The starting design is a nanobody set against small ribosomal subunit protein bS6 from Ehrlichia ruminantium. Nothing here has been tested at the bench: structures and binding effects alike are computed.

Target sequence: MPLYEFTFIAQQGLTQYELEGLVKGLSSLLTKNGAELLKYEYWGLLDFAYAIDKMNKGHYCMMYIRSSSTSMDEFKRKVRLNEDVLRFLCLKRDKLPEGDSLMVQASQA

Starting nanobody: QVQLVESGGGLVQPGGSLRLSCAASRSISNIYLAGWYRQAPGKERESVASHIGSSAKGYADSVKGRFTISRDNAKNTVYLQMNSLKPEDTAVYYCTTRNVMRGTESWGQGTQVTVSS

Residues are numbered sequentially along each chain, not by an antibody scheme. The binder's CDR3 lies across the target's strands, with salt bridges to Glu5 and Arg93. CDR1 meets the target's Trp43, Tyr50 and Tyr60, while CDR2 rests against its Leu46 and helical Leu102 and Met103. This design is the first lead.

## Variant 1

Binder Ser29 rests against target Tyr50, and binder Lys57 grazes Ala106. What do the larger side chains of S29M+K57Y do?

Result: Predicted affinity falls, and the binder finds no reliable placement. Either substitution could be responsible.

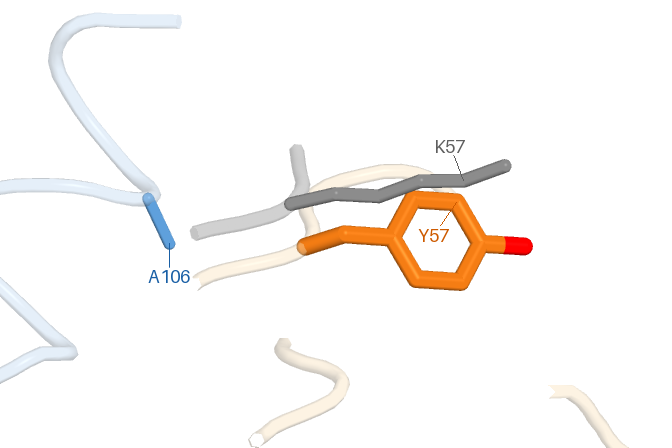
K57Y near target Ala106, with the old side chain gray, the new one orange and target residues blue. Dashes in these pictures mark polar contacts in a single prediction; the description keeps to bonds found in a majority of the models.

## Variant 2

Binder Ser54 brushes target Asp47, while Glu105 contacts Leu91 and pairs with Arg93. How does S54N+E105I fare?

Result: The pair is predicted to diminish binding, and its pose is uncertain. Isoleucine cannot keep the salt bridge, a plausible but unisolated cause.

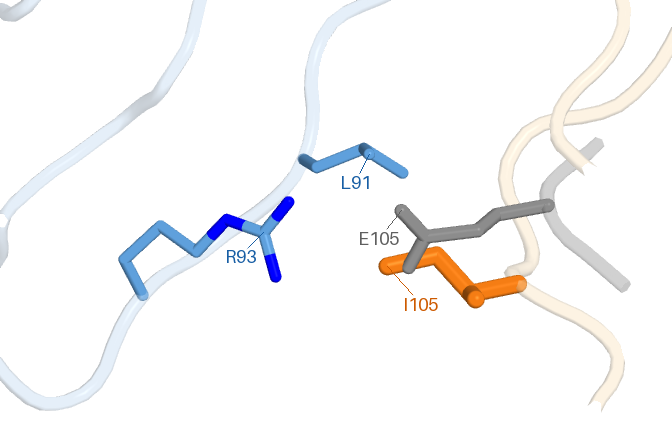
E105I beside target Leu91 and Arg93.

## Variant 3

Binder Lys57 only skims target Ala106. Does K57T alone matter?

Result: It is expected to reduce affinity, with no dependable pose. So light a contact does not explain this; perhaps the loop accommodates a long, flexible side chain better than a branched one.

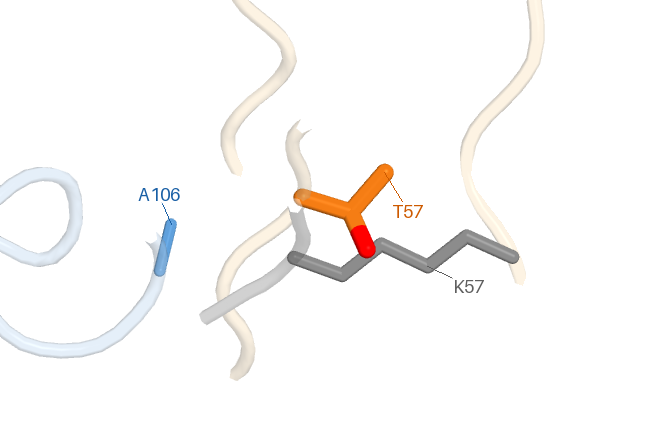
K57T near target Ala106.

## Variant 4

Binder Ala56, Gly58 and Tyr59 lightly touch the target helix at Ala106, Leu102 and Gln105. What follows from the more hydrophobic A56L+G58I+Y59F?

Result: Predicted affinity drops, and no clear binding mode emerges. Added bulk may crowd the helix, though the three substitutions cannot be separated.

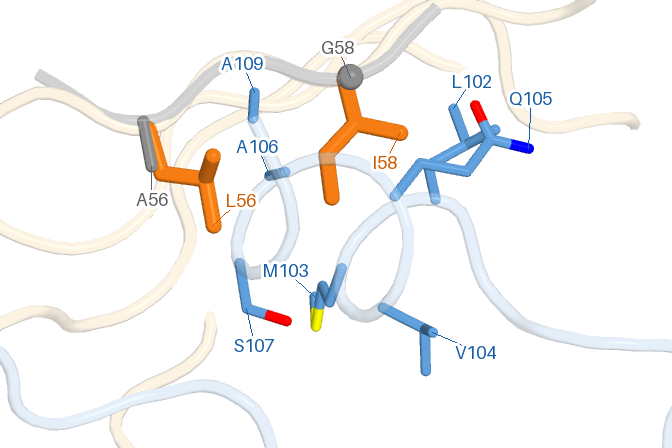
G58I and A56L, overlaid on the earlier pose, beside target Leu102 through Ser107.

## Variant 5

Binder Leu33 contacts target Trp43 and Met103. Binder Arg98 bridges to Glu5 and lies against Leu89, but sits near the like-charged Arg93. Is L33I+R98L a useful trade?

Result: The variant is predicted to diminish binding, and its placement is unresolved. Leucine removes the repulsion along with the salt bridge, which may matter more.

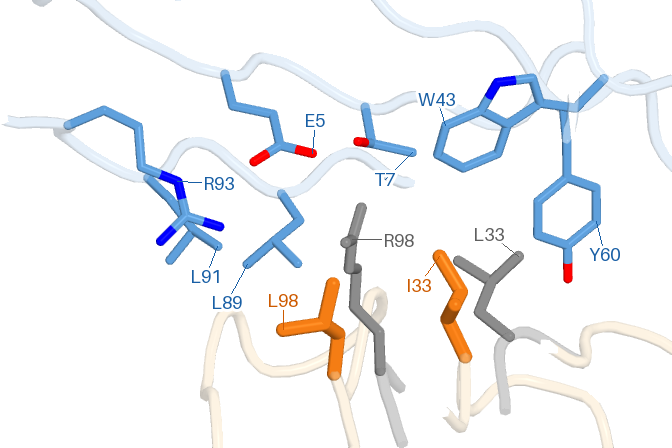
R98L and L33I with target Glu5, Trp43, Leu89 and Arg93.

## Variant 6

Binder Ser54 and Lys57 graze target Asp47 and Ala106, respectively, and Asn99 has no steady partner. What does S54G+K57M+N99D change?

Result: Predicted affinity holds about level, so the lead stays. Gly54 and Met57 keep the same faint contacts, and Asp99 brushes target Tyr50. Position 57 apparently need not be charged.

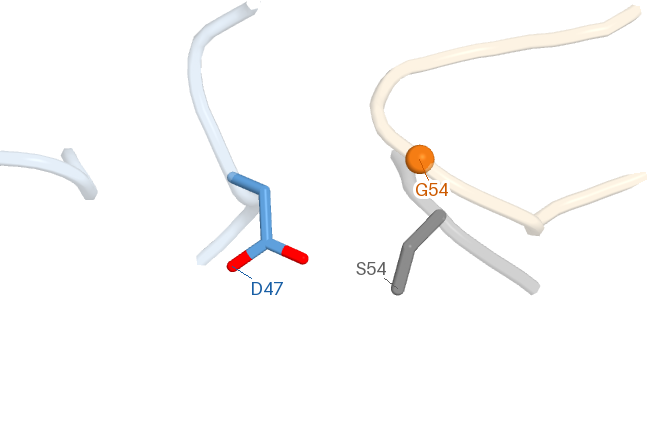
S54G near target Asp47.

## Variant 7

Binder Ser54 skims target Asp47, and Tyr59 skims Leu102 and Gln105. What happens when S54T+Y59W enlarges both?

Result: This is expected to reduce affinity, leaving the pose in doubt. Threonine's branch or tryptophan's larger ring may fit poorly.

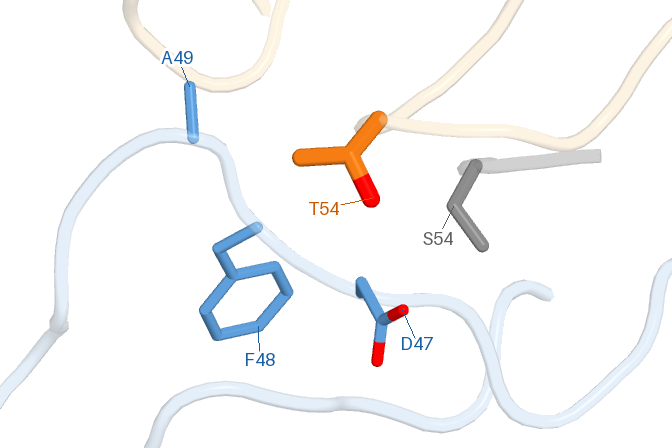
S54T with target Asp47, Phe48 and Ala49.

## Variant 8

Binder Gly58 lies just within reach of target Leu102 and Ala106. How does G58V do alone?

Result: Predicted affinity falls, without a trustworthy pose. As with isoleucine earlier, a branched side chain may lack room or restrict a backbone shape that glycine allows.

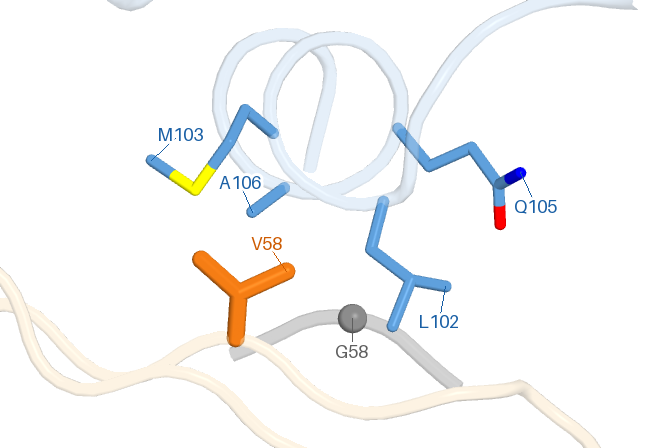
G58V beside target Leu102, Met103, Gln105 and Ala106.

## Variant 9

Binder Leu33 sits against target Trp43 and Met103, and Arg98 pairs with Glu5. What about L33E+R98K, which adds one charge and preserves another?

Result: It is predicted to diminish binding, and no settled arrangement appears. Glutamate among hydrophobic neighbours is probably costly, and lysine may not reproduce arginine's geometry.

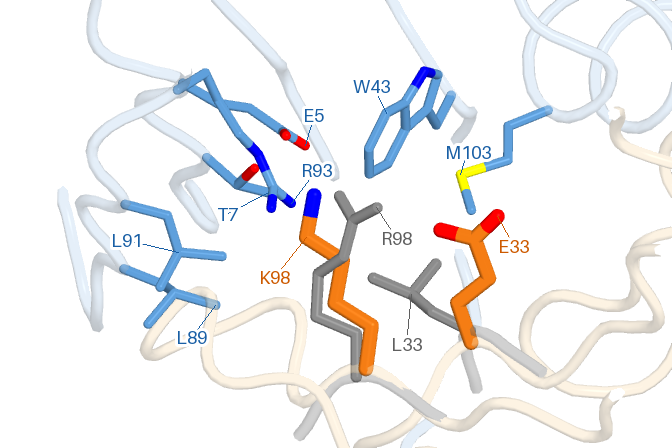
R98K and L33E, overlaid on the earlier pose, with target Glu5, Trp43, Arg93 and Met103.

## Variant 10

Binder Ile28 has no lasting target contact, and Asn30 grazes Tyr50. Does I28A+N30D make a difference?

Result: Expected affinity is essentially unchanged, and the lead stands. Ala28 stays clear of the target and Asp30 brushes Ala49 and Tyr50, suggesting a tolerant edge.

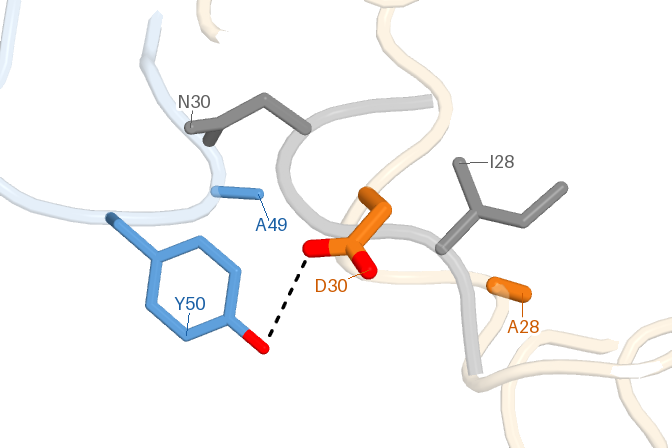
N30D and I28A near target Ala49 and Tyr50, with the old binder overlaid on the new pose.

## Variant 11

Binder Ile52 contacts target Leu46 and Met103, while Ala56 just reaches Ala106. What comes of I52L+A56N?

Result: The pair is predicted to boost binding and becomes the current lead. Leu52 keeps both contacts and adds target Trp43 and Ala106, apparently filling this hydrophobic patch better. Asn56 presses against Ala106 and hydrogen-bonds to its backbone. Either or both may contribute.

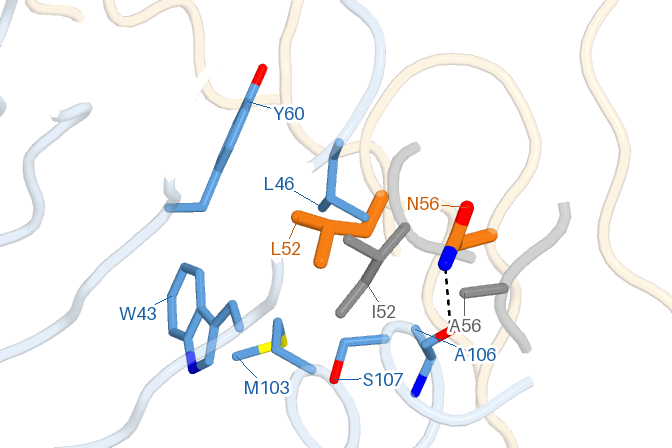
I52L and A56N with target Trp43, Leu46, Met103 and Ala106.

## Variant 12

In the current lead, binder Ser29 and Asn30 rest against target Tyr50, and Asn56 bonds to Ala106. What do the aromatic rings of S29W+N30F+N56W bring?

Result: Predicted affinity falls sharply, and no credible pose remains. Tryptophan gives up asparagine's amide, and the combined bulk may be too much.

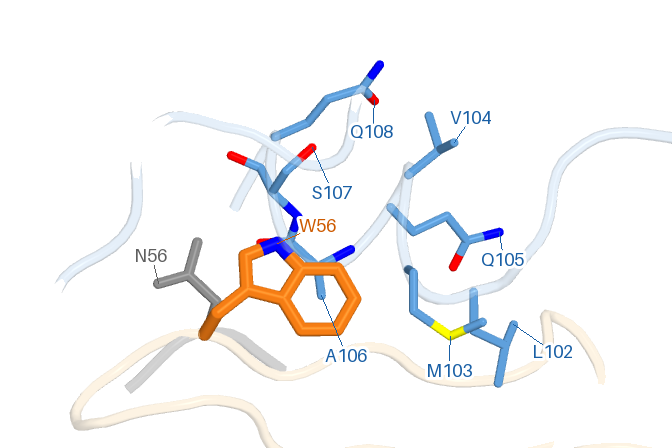
N56W, overlaid on the earlier pose, beside target Leu102 through Gln108.

## Variant 13

Binder Tyr32 hydrogen-bonds to target Thr7 and contacts Trp43 and Tyr60. Binder Val100 meets Ile9, Arg87 and Phe88. How does Y32I+V100I compare?

Result: It is expected to enhance affinity and is carried forward. The pose shifts: Ile32 has no steady contact, while Ile100 adds target Thr7, Phe8 and Tyr60. Binder Leu52 trades Ala106 for Tyr60, and Asn56 moves its hydrogen bond to the Trp43 backbone. A smaller residue 32 may let Ile100 settle against the strands.

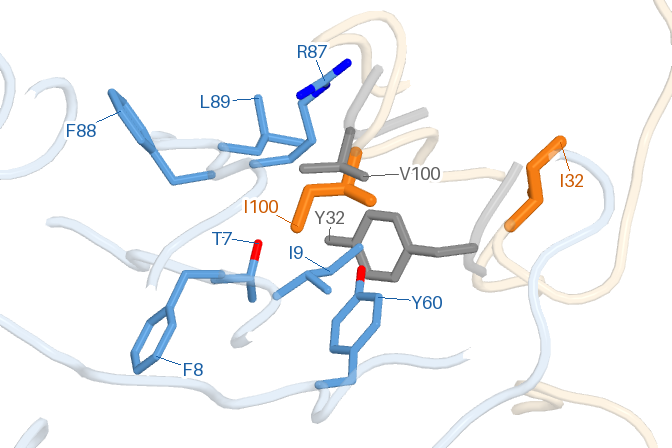
V100I and Y32I with target Thr7, Phe8, Ile9, Tyr60, Arg87 and Phe88.

## Variant 14

Binder Asn56 now bonds to target Trp43, and Thr104 grazes Leu89. What does trimming both with N56A+T104G do?

Result: Predicted affinity declines. Ala56 loses the hydrogen bond and only brushes target Leu46, while Gly104 still grazes Leu89. Binder Arg98 loses Leu91, and Ile100 loses Tyr60. Weaker CDR2 contact or a looser CDR3 could be responsible.

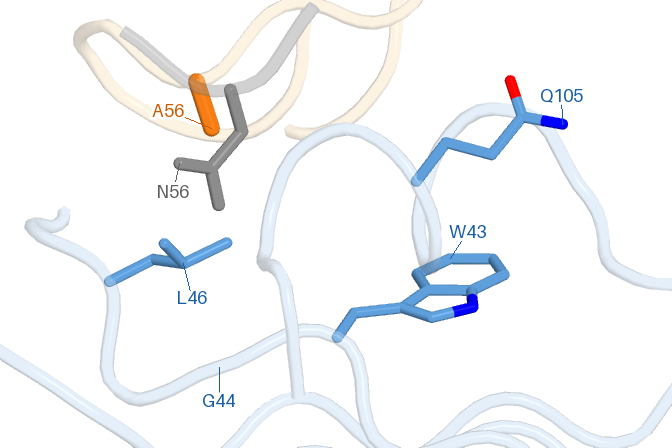
N56A with target Trp43, Gly44, Leu46 and Gln105.

## Variant 15

Binder Ser50 lies against target Leu102 and Met103. What is the effect of S50V?

Result: Predicted affinity rises, giving a new lead. Valine keeps the same neighbours, which probably suit its methyl groups better than a hydroxyl. Binder Leu52 and Asn56 return to target Ala106 and Asn30 to Tyr50, although Asn56's bond to Trp43, Leu52's contact with Tyr60 and Arg98's with Leu91 are lost.

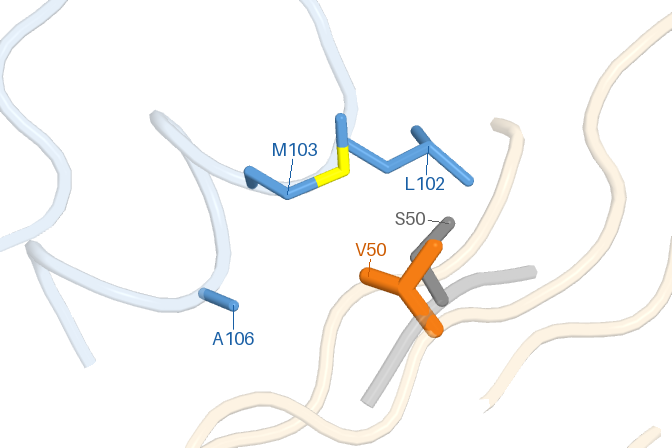
S50V beside target Leu102, Met103 and Ala106.

## Variant 16

Binder Ile32 now contacts target Tyr60, Leu33 meets Met103, and Tyr59 hydrogen-bonds through its backbone to Gln105. Where does I32P+L33I+Y59L lead?

Result: Predicted binding is about the same, so the substitutions are not kept. Pro32 and Leu59 preserve those interactions, and Ile33 adds target Trp43 and Tyr60. Binder Met101 gains Ile9 and a backbone bond to Arg87, but binder Glu105 nears target Glu5, a repulsion that may offset these gains.

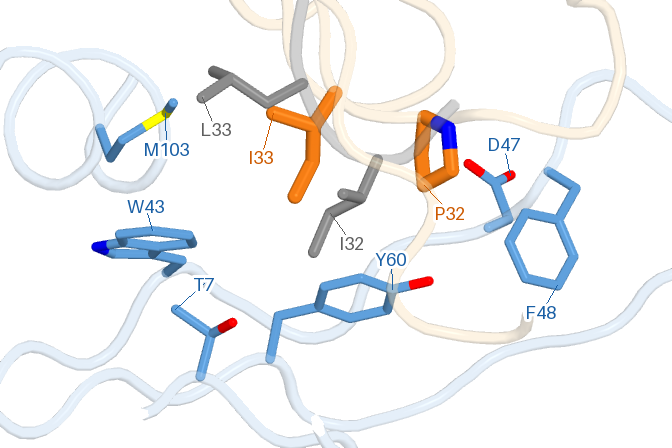
I32P and L33I with target Trp43, Tyr60 and Met103.

## Variant 17

Binder Ile32 touches target Tyr60, Ser54 now hydrogen-bonds to Asp47, and Gly103 skims Leu89. What does the more polar I32T+S54Q+G103E do?

Result: It is predicted to boost binding and takes the lead. Thr32 keeps Tyr60, Gln54 exchanges the hydrogen bond for contact with Ala49, and Glu103 forms a salt bridge with target Arg80. Binder Leu52 also gains Ser107, and Met101 gains Ile9. The new charge pair is a plausible contributor, though not isolated.

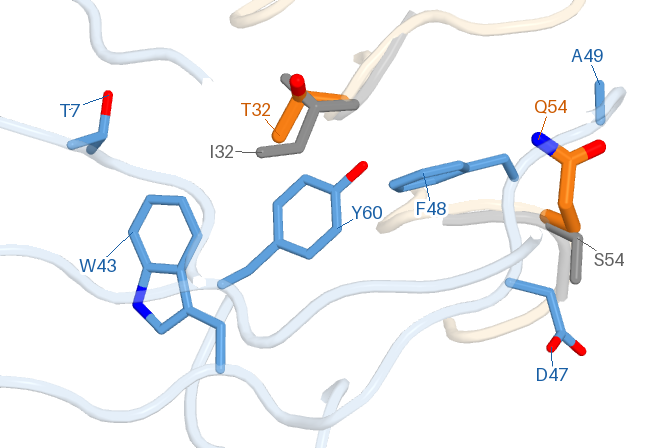
I32T and S54Q with target Asp47, Phe48, Ala49 and Tyr60.

## The overall best design

Variant 17 is the best, carrying Y32T+S50V+I52L+S54Q+A56N+V100I+G103E. Its modelled interface is confident, and its predicted affinity is far above that of the starting design.

Final nanobody: QVQLVESGGGLVQPGGSLRLSCAASRSISNITLAGWYRQAPGKERESVAVHLGQSNKGYADSVKGRFTISRDNAKNTVYLQMNSLKPEDTAVYYCTTRNIMRETESWGQGTQVTVSS

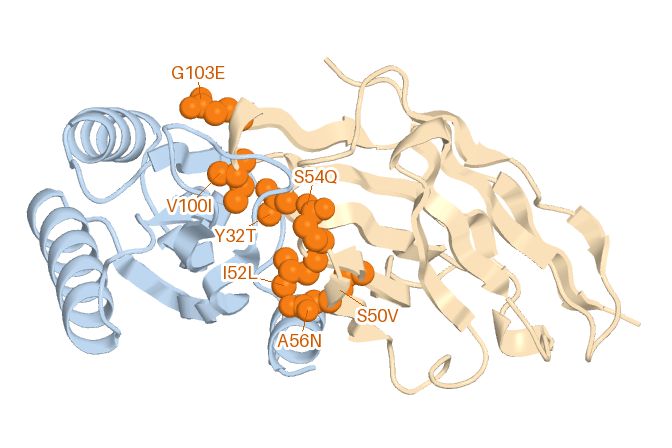
The final complex, target pale blue and binder pale orange, with side chains that differ from the start as orange spheres.

## What this target wants

The predictions favor medium-sized hydrophobic side chains at two patches. Binder Leu33, Val50 and Leu52 cover the surface formed by target Trp43, Leu46, Leu102 and Met103, with Asn56 alongside at Ala106. Binder Ile100 and Met101 cover the strands around target Ile9 and Arg87, and a residue smaller than tyrosine suffices at 32.

Around these patches, the predictions favor complementary charges: binder Arg98 with target Glu5, Glu105 with Arg93, Glu103 with Arg80, and framework Glu44 with Lys95.

They disfavor valine in place of binder Gly58 and threonine at 57. On less direct evidence, from combined substitutions, they also disfavor a charge at 33, replacement of Arg98 or Glu105, and bulky hydrophobic side chains at 29 and 56.